The target here was the HTH-type transcriptional activator RhaS from *Marinomonas spartinae*; the stretch modelled may be only one domain of it. RhaS proteins are best known for switching on genes for using the sugar rhamnose. The binder was a nanobody, a single antibody domain that reaches its target mainly through three loops, CDR1, CDR2 and CDR3. Every structure and every binding outcome on this page was computed by a model; none of it was measured at the bench.

Target: MGEGSVRVNQVPAVLTLPPVWQVSQVMSQTIMLVKRYIEENYRESINLDSLGGLVGLTRYSLAKQFRQQVGVSPYQYVCLVRIKNAQSLMKQGERPTDIASAVGFFDQSHLAKHFKRLCGVTPSQYREQFCKHV

Starting nanobody: QVQLVETGGGLVQAGGSLRLSCATSGFNVEFYILGWYRQAPGKERELVASIAVLGTTKYADSVKGRFTISRDNAKNTISLEMNSLKPDDTAVYYCNIEDFFDPGDQNWGQGTQVTVSS

Modelled complex:
Amino acid sequence: MGEGSVRVNQVPAVLTLPPVWQVSQVMSQTIMLVKRYIEENYRESINLDSLGGLVGLTRYSLAKQFRQQVGVSPYQYVCLVRIKNAQSLMKQGERPTDIASAVGFFDQSHLAKHFKRLCGVTPSQYREQFCKHV
Amino acid sequence: QVQLVETGGGLVQAGGSLRLSCATSGFNVEFYILGWYRQAPGKERELVASIAVLGTTKYADSVKGRFTISRDNAKNTISLEMNSLKPDDTAVYYCNIEDFFDPGDQNWGQGTQVTVSS
Repeated sequence: MGEGSVRVNQVPAVLTLPPVWQVSQVMSQTIMLVKRYIEENYRESINLDSLGGLVGLTRYSLAKQFRQQVGVSPYQYVCLVRIKNAQSLMKQGERPTDIASAVGFFDQSHLAKHFKRLCGVTPSQYREQFCKHV
Repeated sequence: QVQLVETGGGLVQAGGSLRLSCATSGFNVEFYILGWYRQAPGKERELVASIAVLGTTKYADSVKGRFTISRDNAKNTISLEMNSLKPDDTAVYYCNIEDFFDPGDQNWGQGTQVTVSS
């Protein structure tokens, strides 16, 4: 069994959960806590050594287990959460240059790079296509 | 193991509809760029529709308004609803996923034939 997937089984009650994914429902409690921490603290710098310390893992074991159970590395997940929240702020009328620091990116260029990769369009295209100015 | 299996192809008359489905296993579709491509005989494979990790979609101009790509994260499937089919839509349709952090790391299904008779 590689470290890649949770096969499982046998958790009786958990297995009765509907969706499959099972996927999200078979995630270990440790990784669920780290995932939630990222979701709540994405605006700040995220330090893998500190996160590993919180849950008793080295940064390497944390990154490996997180990727195996969540599907992306912790850093990649931070980027995804930041861009998802950037979309929300754009829908509220915030300008892209103000949004980068608000969601924890170093500058607008960083935000724009990840935004294009994750959303498939630039921040400006997104605002035009899905947002209204106030 | 990463696997993609397309179903739903077939023969249909012009003006008809088909729904292609791509069953995936070995990964979580939620974190990938998802696409449908097609290749007609003698032509290069072309993008038909894609959906980005965070939900925006793109369509080839020739199918815009007629085709709809979607994903179902709970079933780990990708679908292409094709309406108002034309003979020019005849092709082998391929499901595709791409890792958004590693462009070029793609996985393809084996394809399903769609044939639209005039």

Residues were counted straight along each chain, so the nanobody numbers do not follow an antibody numbering scheme.

The site on RhaS was mostly helical, with short loops at Gly71-Val72 and Gly120-Val121. It mixed nonpolar residues such as Val70, Leu80, Ile83 and Leu118 with positively charged ones such as Arg67, Lys84, Lys116 and Arg117. In the starting pose, CDR1 of the nanobody sat by Val70 and Leu80, CDR2 ran along Leu118 to Gly120, and CDR3 lay over Gln76 and Arg117. Each mutant below was built on the working design, meaning the best one so far.

The first mutant carried valine 53 to tryptophan, in CDR2. With this swap, the complex was predicted to form less readily, so the starting nanobody stayed the working design. Val53 had paired with the target's Leu118 backbone to backbone and rested its small side chain on the same residue. The model could not place Trp53 reliably. The likely problem was size: tryptophan is far bulkier than the side chain it replaced.

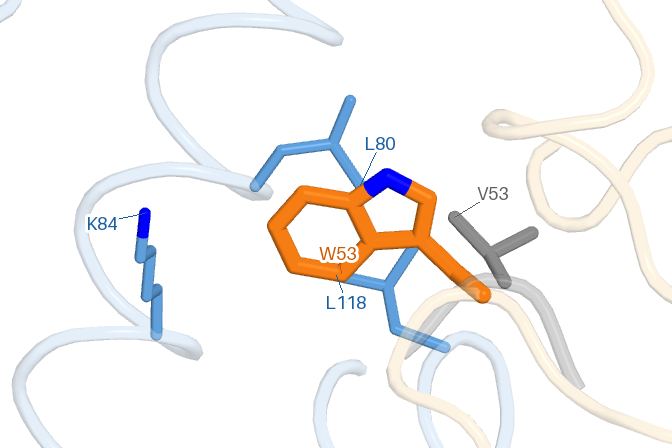
Close-up of valine 53 to tryptophan, with the old side chain in gray, the new one in orange, and the target's Leu80, Lys84 and Leu118 in blue. The close-ups each come from a single predicted structure, whose polar contacts are dashed; the text follows the consensus of the predictions, so the two can differ.

Next came phenylalanine 31 to tyrosine, in CDR1. Relative to the working design, this swap made the nanobody a better predicted binder of RhaS, and it was carried forward. Phe31 had covered Val70, Gly71, Val72 and Leu80 of the target; Tyr31 kept all but Gly71. Meanwhile the binder's Phe101 picked up Tyr75 and His114. The new hydroxyl showed no hydrogen bond, so the contacts at position 31 did not explain the gain; the wider reach of Phe101 may have helped.

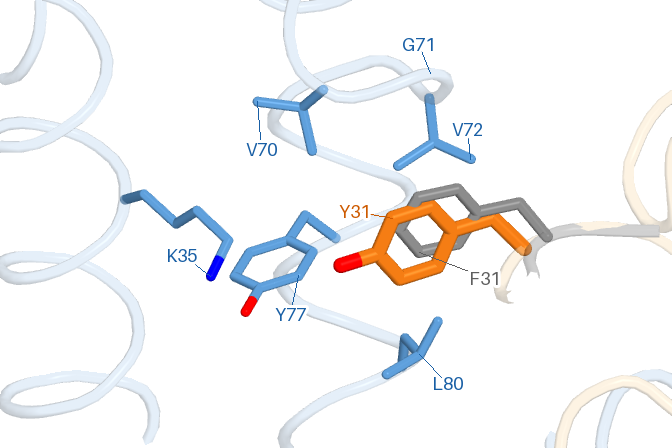
Close-up of phenylalanine 31 to tyrosine beside the target's Lys35, Val70, Gly71, Val72, Tyr77 and Leu80.

The third mutant changed the same residue, tyrosine 31 to asparagine. The thing to know about this swap is that it was predicted to weaken the interaction with RhaS badly, and Tyr31 was kept. The tyrosine had lain against Val70, Val72 and Leu80, and no dependable position was found for Asn31. Asparagine is small and polar, so it probably gave up most of the nonpolar cover that the ring had provided.

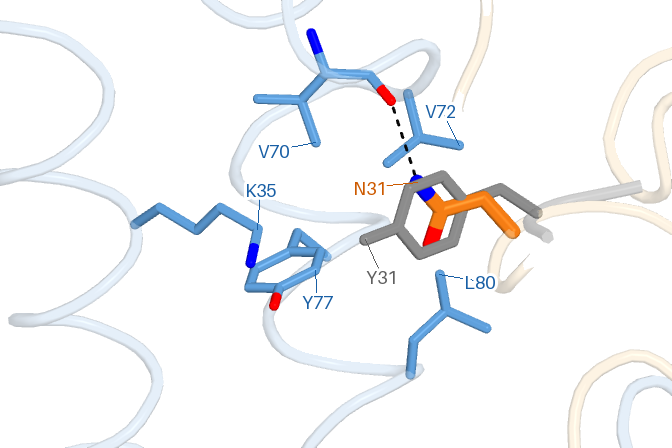
Close-up of tyrosine 31 to asparagine beside the target's Lys35, Val70, Val72, Tyr77 and Leu80.

In CDR3, phenylalanine 101 was then swapped to leucine. The complex was predicted to form less readily with Leu101, and the working design did not change. Phe101 had touched four target residues, Tyr75, Gln76, Cys79 and His114, whereas Leu101 held on only to Gln76. The smaller side chain likely covered too little of the surface.

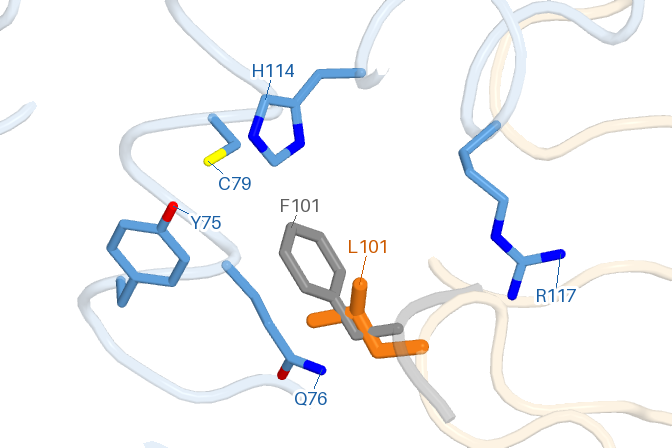
Close-up of phenylalanine 101 to leucine beside the target's Tyr75, Gln76, Cys79, His114 and Arg117.

The fifth mutant combined three swaps: tyrosine 32 to phenylalanine in CDR1, with alanine 52 to glutamate and leucine 54 to valine in CDR2. Together they made the nanobody a far poorer predicted binder than the working design, and all three were dropped. Tyr32 had only grazed Arg67 and Gly71, and Ala52 had sat on Cys119. Leu54 had done much more, packing against Ile83, Lys84, Gln87, Leu118 and Cys119 and pairing with Leu118 through the backbone. None of the new residues could be positioned with confidence, and the trio alone could not show which swap did the damage.

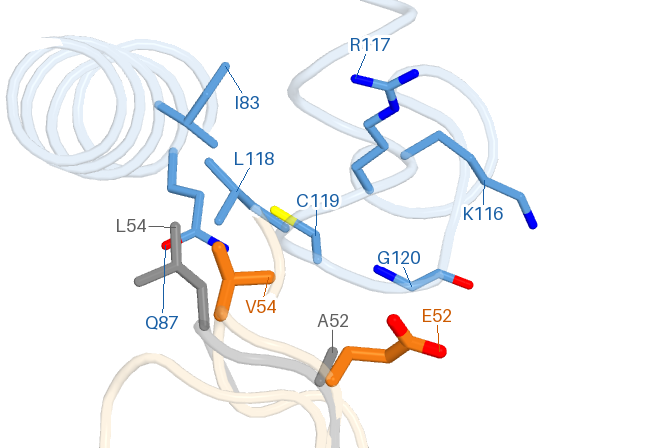
Close-up of leucine 54 to valine and alanine 52 to glutamate, laid onto the earlier design's pose, with the target's Ile83, Gln87, Lys116, Arg117, Leu118, Cys119 and Gly120.

Leucine 54 to valine was then tried by itself. The thing to know about this swap is that, even alone, it was predicted to weaken the interaction greatly, so Leu54 stayed. The leucine's broad contact, from Ile83 and Gln87 across to Leu118 and Cys119, had no trustworthy replacement in the valine model. Valine is still nonpolar but shorter, so lost reach is the likely reason. It could also account for part of the previous mutant's fall.

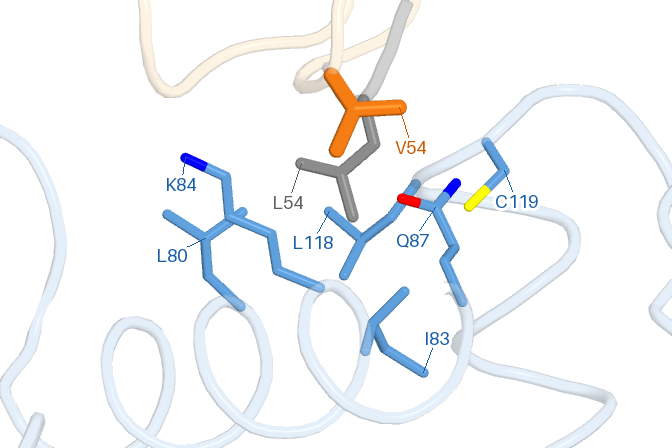
Close-up of leucine 54 to valine beside the target's Leu80, Ile83, Lys84, Gln87, Leu118 and Cys119.

The seventh mutant went back to the neighboring residue with valine 53 to isoleucine. The complex was predicted to form less readily, and Val53 was retained. The valine's packing and backbone pairing with Leu118 were the contacts at stake, and the model gave no clear placement for Ile53. Isoleucine is only a little larger than valine, which suggests that there was little spare room here.

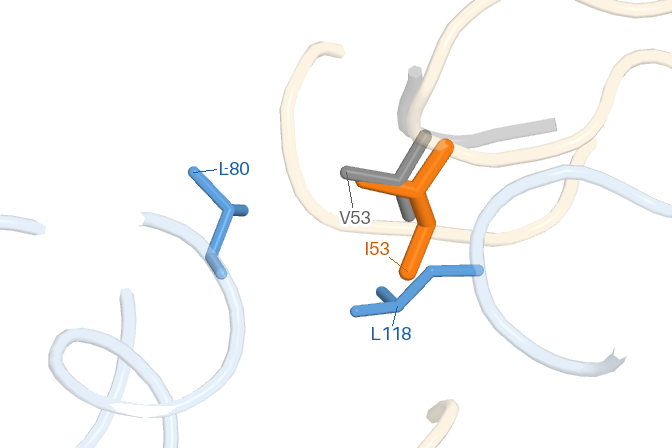
Close-up of valine 53 to isoleucine beside the target's Leu80 and Leu118.

Three swaps came together in the eighth mutant: asparagine 28 to aspartate in CDR1, threonine 56 to serine in CDR2 and aspartate 99 to glycine in CDR3. The result was a far poorer predicted binder than the working design, which was left as it was. Asn28 had brushed Val70, the side chain of Thr56 had hydrogen-bonded to the backbone of Cys119, and Asp99 had formed a salt bridge with Arg67. Glycine has no side chain to make that salt bridge, which probably contributed, but the three effects were never separated.

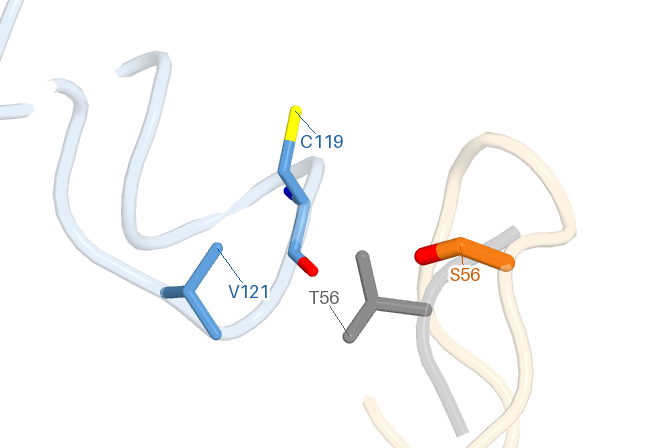
Close-up of threonine 56 to serine beside the target's Cys119 and Val121.

The ninth mutant was phenylalanine 100 to tryptophan, in CDR3. The thing to know about this swap is that it was predicted to strengthen the interaction with RhaS, and it joined the working design. Phe100 had packed on Gln76 and Leu118. Trp100 kept both and added Cys79 and Arg117. The larger aromatic surface likely accounted for the gain.

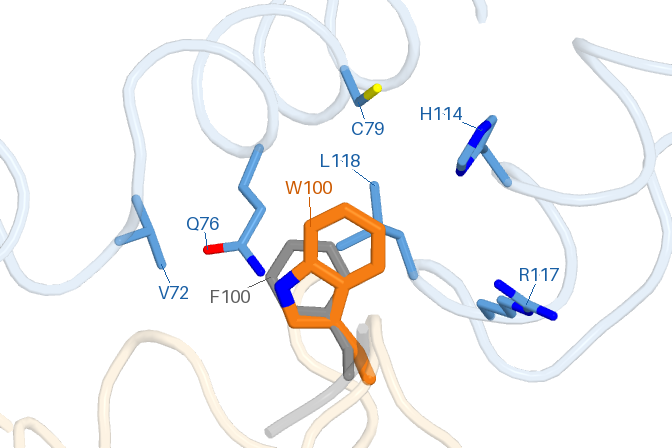
Close-up of phenylalanine 100 to tryptophan beside the target's Val72, Gln76, Cys79, His114, Arg117 and Leu118.

The same position was then changed from tryptophan 100 to glutamate. The complex was predicted to form much less readily, and Trp100 remained. The ring had spanned Gln76, Cys79, Arg117 and Leu118; Glu100 had no convincing pose. Its negative charge might have suited Arg117, but that evidently did not make up for the lost aromatic surface in the model.

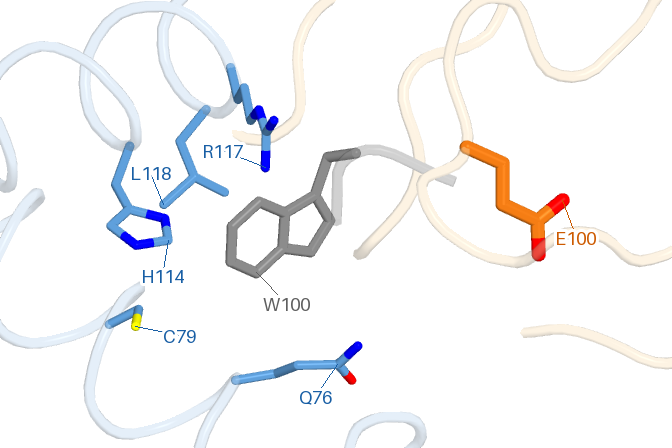
Close-up of tryptophan 100 to glutamate, laid onto the earlier design's pose, with the target's Gln76, Cys79, His114, Arg117 and Leu118.

The eleventh mutant joined tyrosine 31 to valine, alanine 52 to glutamine and proline 103 to tyrosine, one swap in each loop. It was a far poorer predicted binder than the working design, and none of the three was kept. Tyr31 had covered Val70, Gly71, Val72 and Leu80, Ala52 had rested on Cys119, and Pro103 had lain on Arg117. The new side chains could not be located reliably. Valine offers much less surface than tyrosine, a plausible part of the loss, though the swaps were not tested apart.

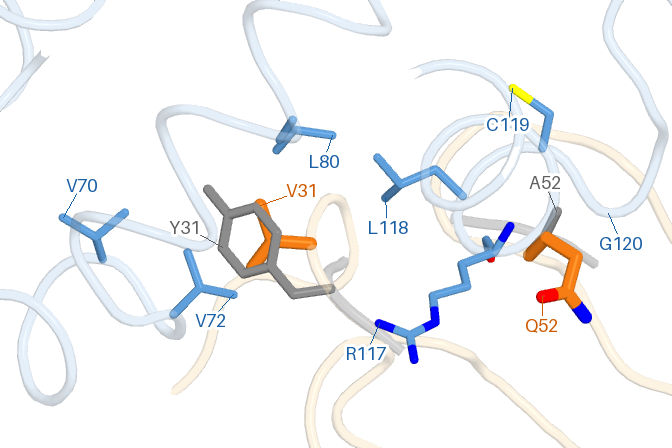
Close-up of tyrosine 31 to valine and alanine 52 to glutamine beside the target's Val70, Val72, Leu80, Arg117, Leu118, Cys119 and Gly120.

Another trio followed: tyrosine 31 to isoleucine, lysine 58 to valine and phenylalanine 101 to leucine. The thing to know about this combination is that it was predicted to weaken the interaction severely, and the working design stood. Tyr31 had its usual patch around Val70 and Leu80, the side chain of Lys58 had hydrogen-bonded to the backbone of Gly120, and Phe101 had packed on Tyr75, Gln76 and His114. No firm pose emerged for the replacements. Leu101 had already looked worse alone on an earlier working design, so it may have contributed, but the shares of the other two stayed unknown.

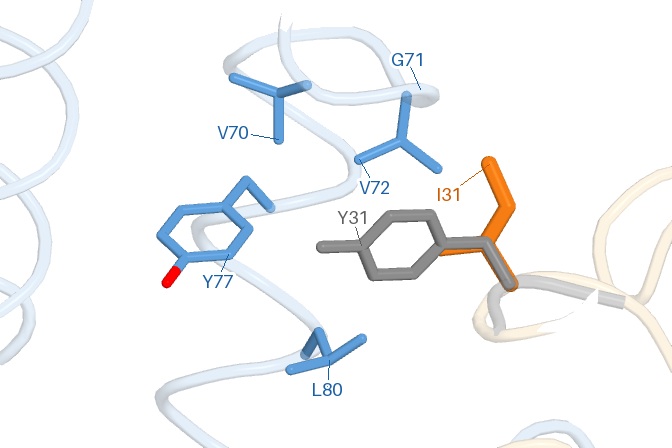
Close-up of tyrosine 31 to isoleucine, laid onto the earlier design's pose, with the target's Val70, Gly71, Val72, Tyr77 and Leu80.

The thirteenth mutant was alanine 52 to tyrosine, in CDR2. With it, the complex was predicted to form more readily, and Tyr52 was carried forward. Ala52 had touched only Cys119, while Tyr52 spread over Leu118, Cys119 and Gly120. The backbone of Trp100 also gained a hydrogen bond to Arg117. A bigger side chain covering more of the target was the likely benefit.

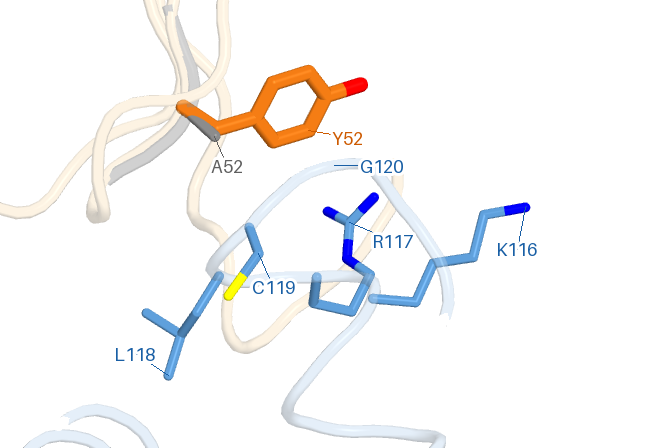
Close-up of alanine 52 to tyrosine beside the target's Lys116, Arg117, Leu118, Cys119 and Gly120.

Next, tyrosine 52 to phenylalanine, leucine 54 to histidine and phenylalanine 101 to tyrosine were made together. They gave a far poorer predicted binder than the working design, so all three were set aside. Phe52 kept the contacts of Tyr52. His54 kept the packing of Leu54 and its side chain hydrogen-bonded to the backbone of Leu80, but the backbone pairing with Leu118 was gone. Tyr101 let go of His114 while its backbone bonded to Arg117, a link that Trp100 lost. With gains and losses so mixed, the contacts did not explain so large a drop.

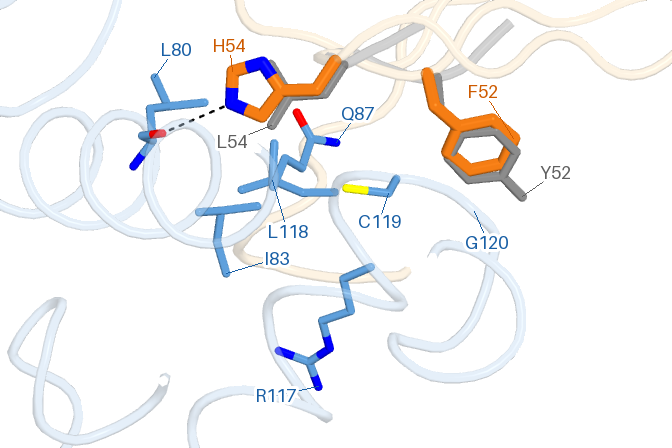
Close-up of leucine 54 to histidine and tyrosine 52 to phenylalanine beside the target's Leu80, Ile83, Gln87, Arg117, Leu118, Cys119 and Gly120.

The fifteenth mutant also had three swaps: tyrosine 32 to glutamine, leucine 54 to phenylalanine and phenylalanine 101 to methionine. The thing to know about this set is that it was predicted to strengthen the interaction, and it became the working design. The side chain of Gln32 hydrogen-bonded to the backbone of Gly71, where Tyr32 had merely skimmed Arg67. Phe54 kept every contact of Leu54 and added Leu80. Met101 held Tyr75 and Gln76 and exchanged His114 for Cys79. Elsewhere, Asp99 bridged to Arg67 and bonded to Gln76. Added nonpolar cover and new polar contacts may both have helped, but no single swap could be credited.

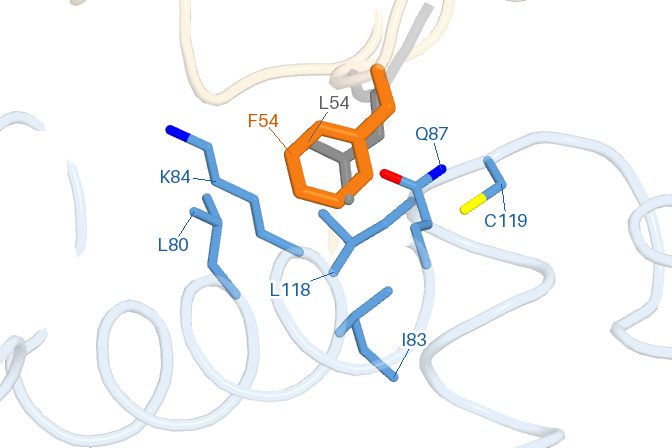
Close-up of leucine 54 to phenylalanine beside the target's Leu80, Ile83, Lys84, Gln87, Leu118 and Cys119.

The last mutant was lysine 58 to serine, in CDR2. The complex was predicted to form about as readily as before, so Lys58 was left in place. The lysine side chain had hydrogen-bonded to the backbone of Gly120 and packed on that glycine; Ser58 made no lasting contact, and Phe54 lost its backbone pairing with Leu118. The contacts alone would have suggested a loss. Perhaps Lys58 gained little overall because it sat in a positively charged neighborhood, near Lys116.

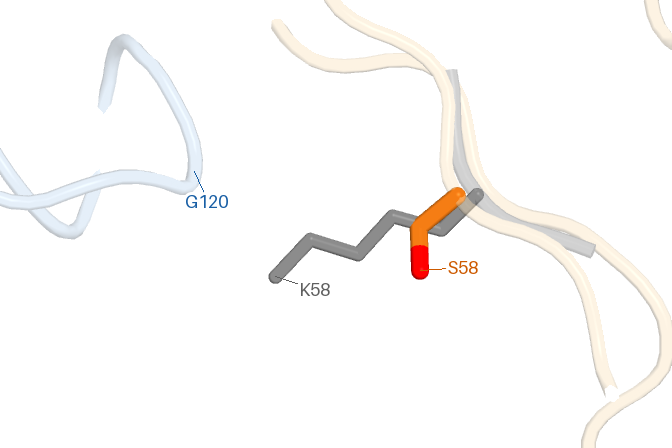
Close-up of lysine 58 to serine beside the target's Gly120.

The best design overall was therefore the fifteenth mutant, predicted to bind far better than the starting nanobody. It differed from the start by Tyr31, Gln32, Tyr52, Phe54, Trp100 and Met101.

Final nanobody: QVQLVETGGGLVQAGGSLRLSCATSGFNVEYQILGWYRQAPGKERELVASIYVFGTTKYADSVKGRFTISRDNAKNTISLEMNSLKPDDTAVYYCNIEDWMDPGDQNWGQGTQVTVSS

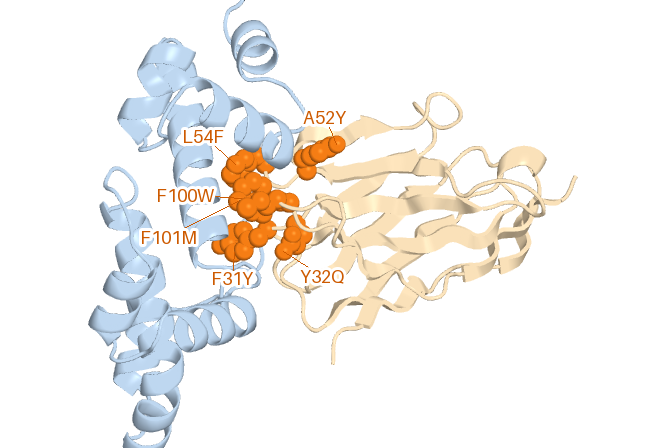
The whole final complex, with the target in pale blue, the nanobody in pale orange, and the side chains that differ from the start as orange spheres.

For this face of RhaS, the predictions favored broad, mostly nonpolar side chains from all three loops. Position 31 wanted an aromatic ring over Val70, Val72 and Leu80, with tyrosine ahead of phenylalanine. Asparagine failed there alone, while valine and isoleucine appeared only in losing groups. Position 100 wanted tryptophan across Gln76, Cys79, Arg117 and Leu118, and a charged glutamate was a poor trade. At 52, tyrosine improved on alanine; glutamate, glutamine and phenylalanine were seen only in losing groups, so their own effects are open.

Position 54 needed reach toward Ile83, Gln87 and Leu118. Shortening leucine to valine was costly by itself, and phenylalanine looked promising but was tested only within a winning trio. Its neighbor, position 53, was best left as valine, since both larger replacements scored as worse. At 101, leucine was too small a replacement for phenylalanine, and methionine did well only in company.

Polar contacts supported this packing. Asp99 facing Arg67, Gln32 reaching the backbone of Gly71 and Thr56 reaching that of Cys119 are sensible to keep, though none was proved essential on its own. Lys58 looked free to change, at least to serine. The things to avoid were trimming the large side chains at 31, 54 and 100, and adding bulk at 53.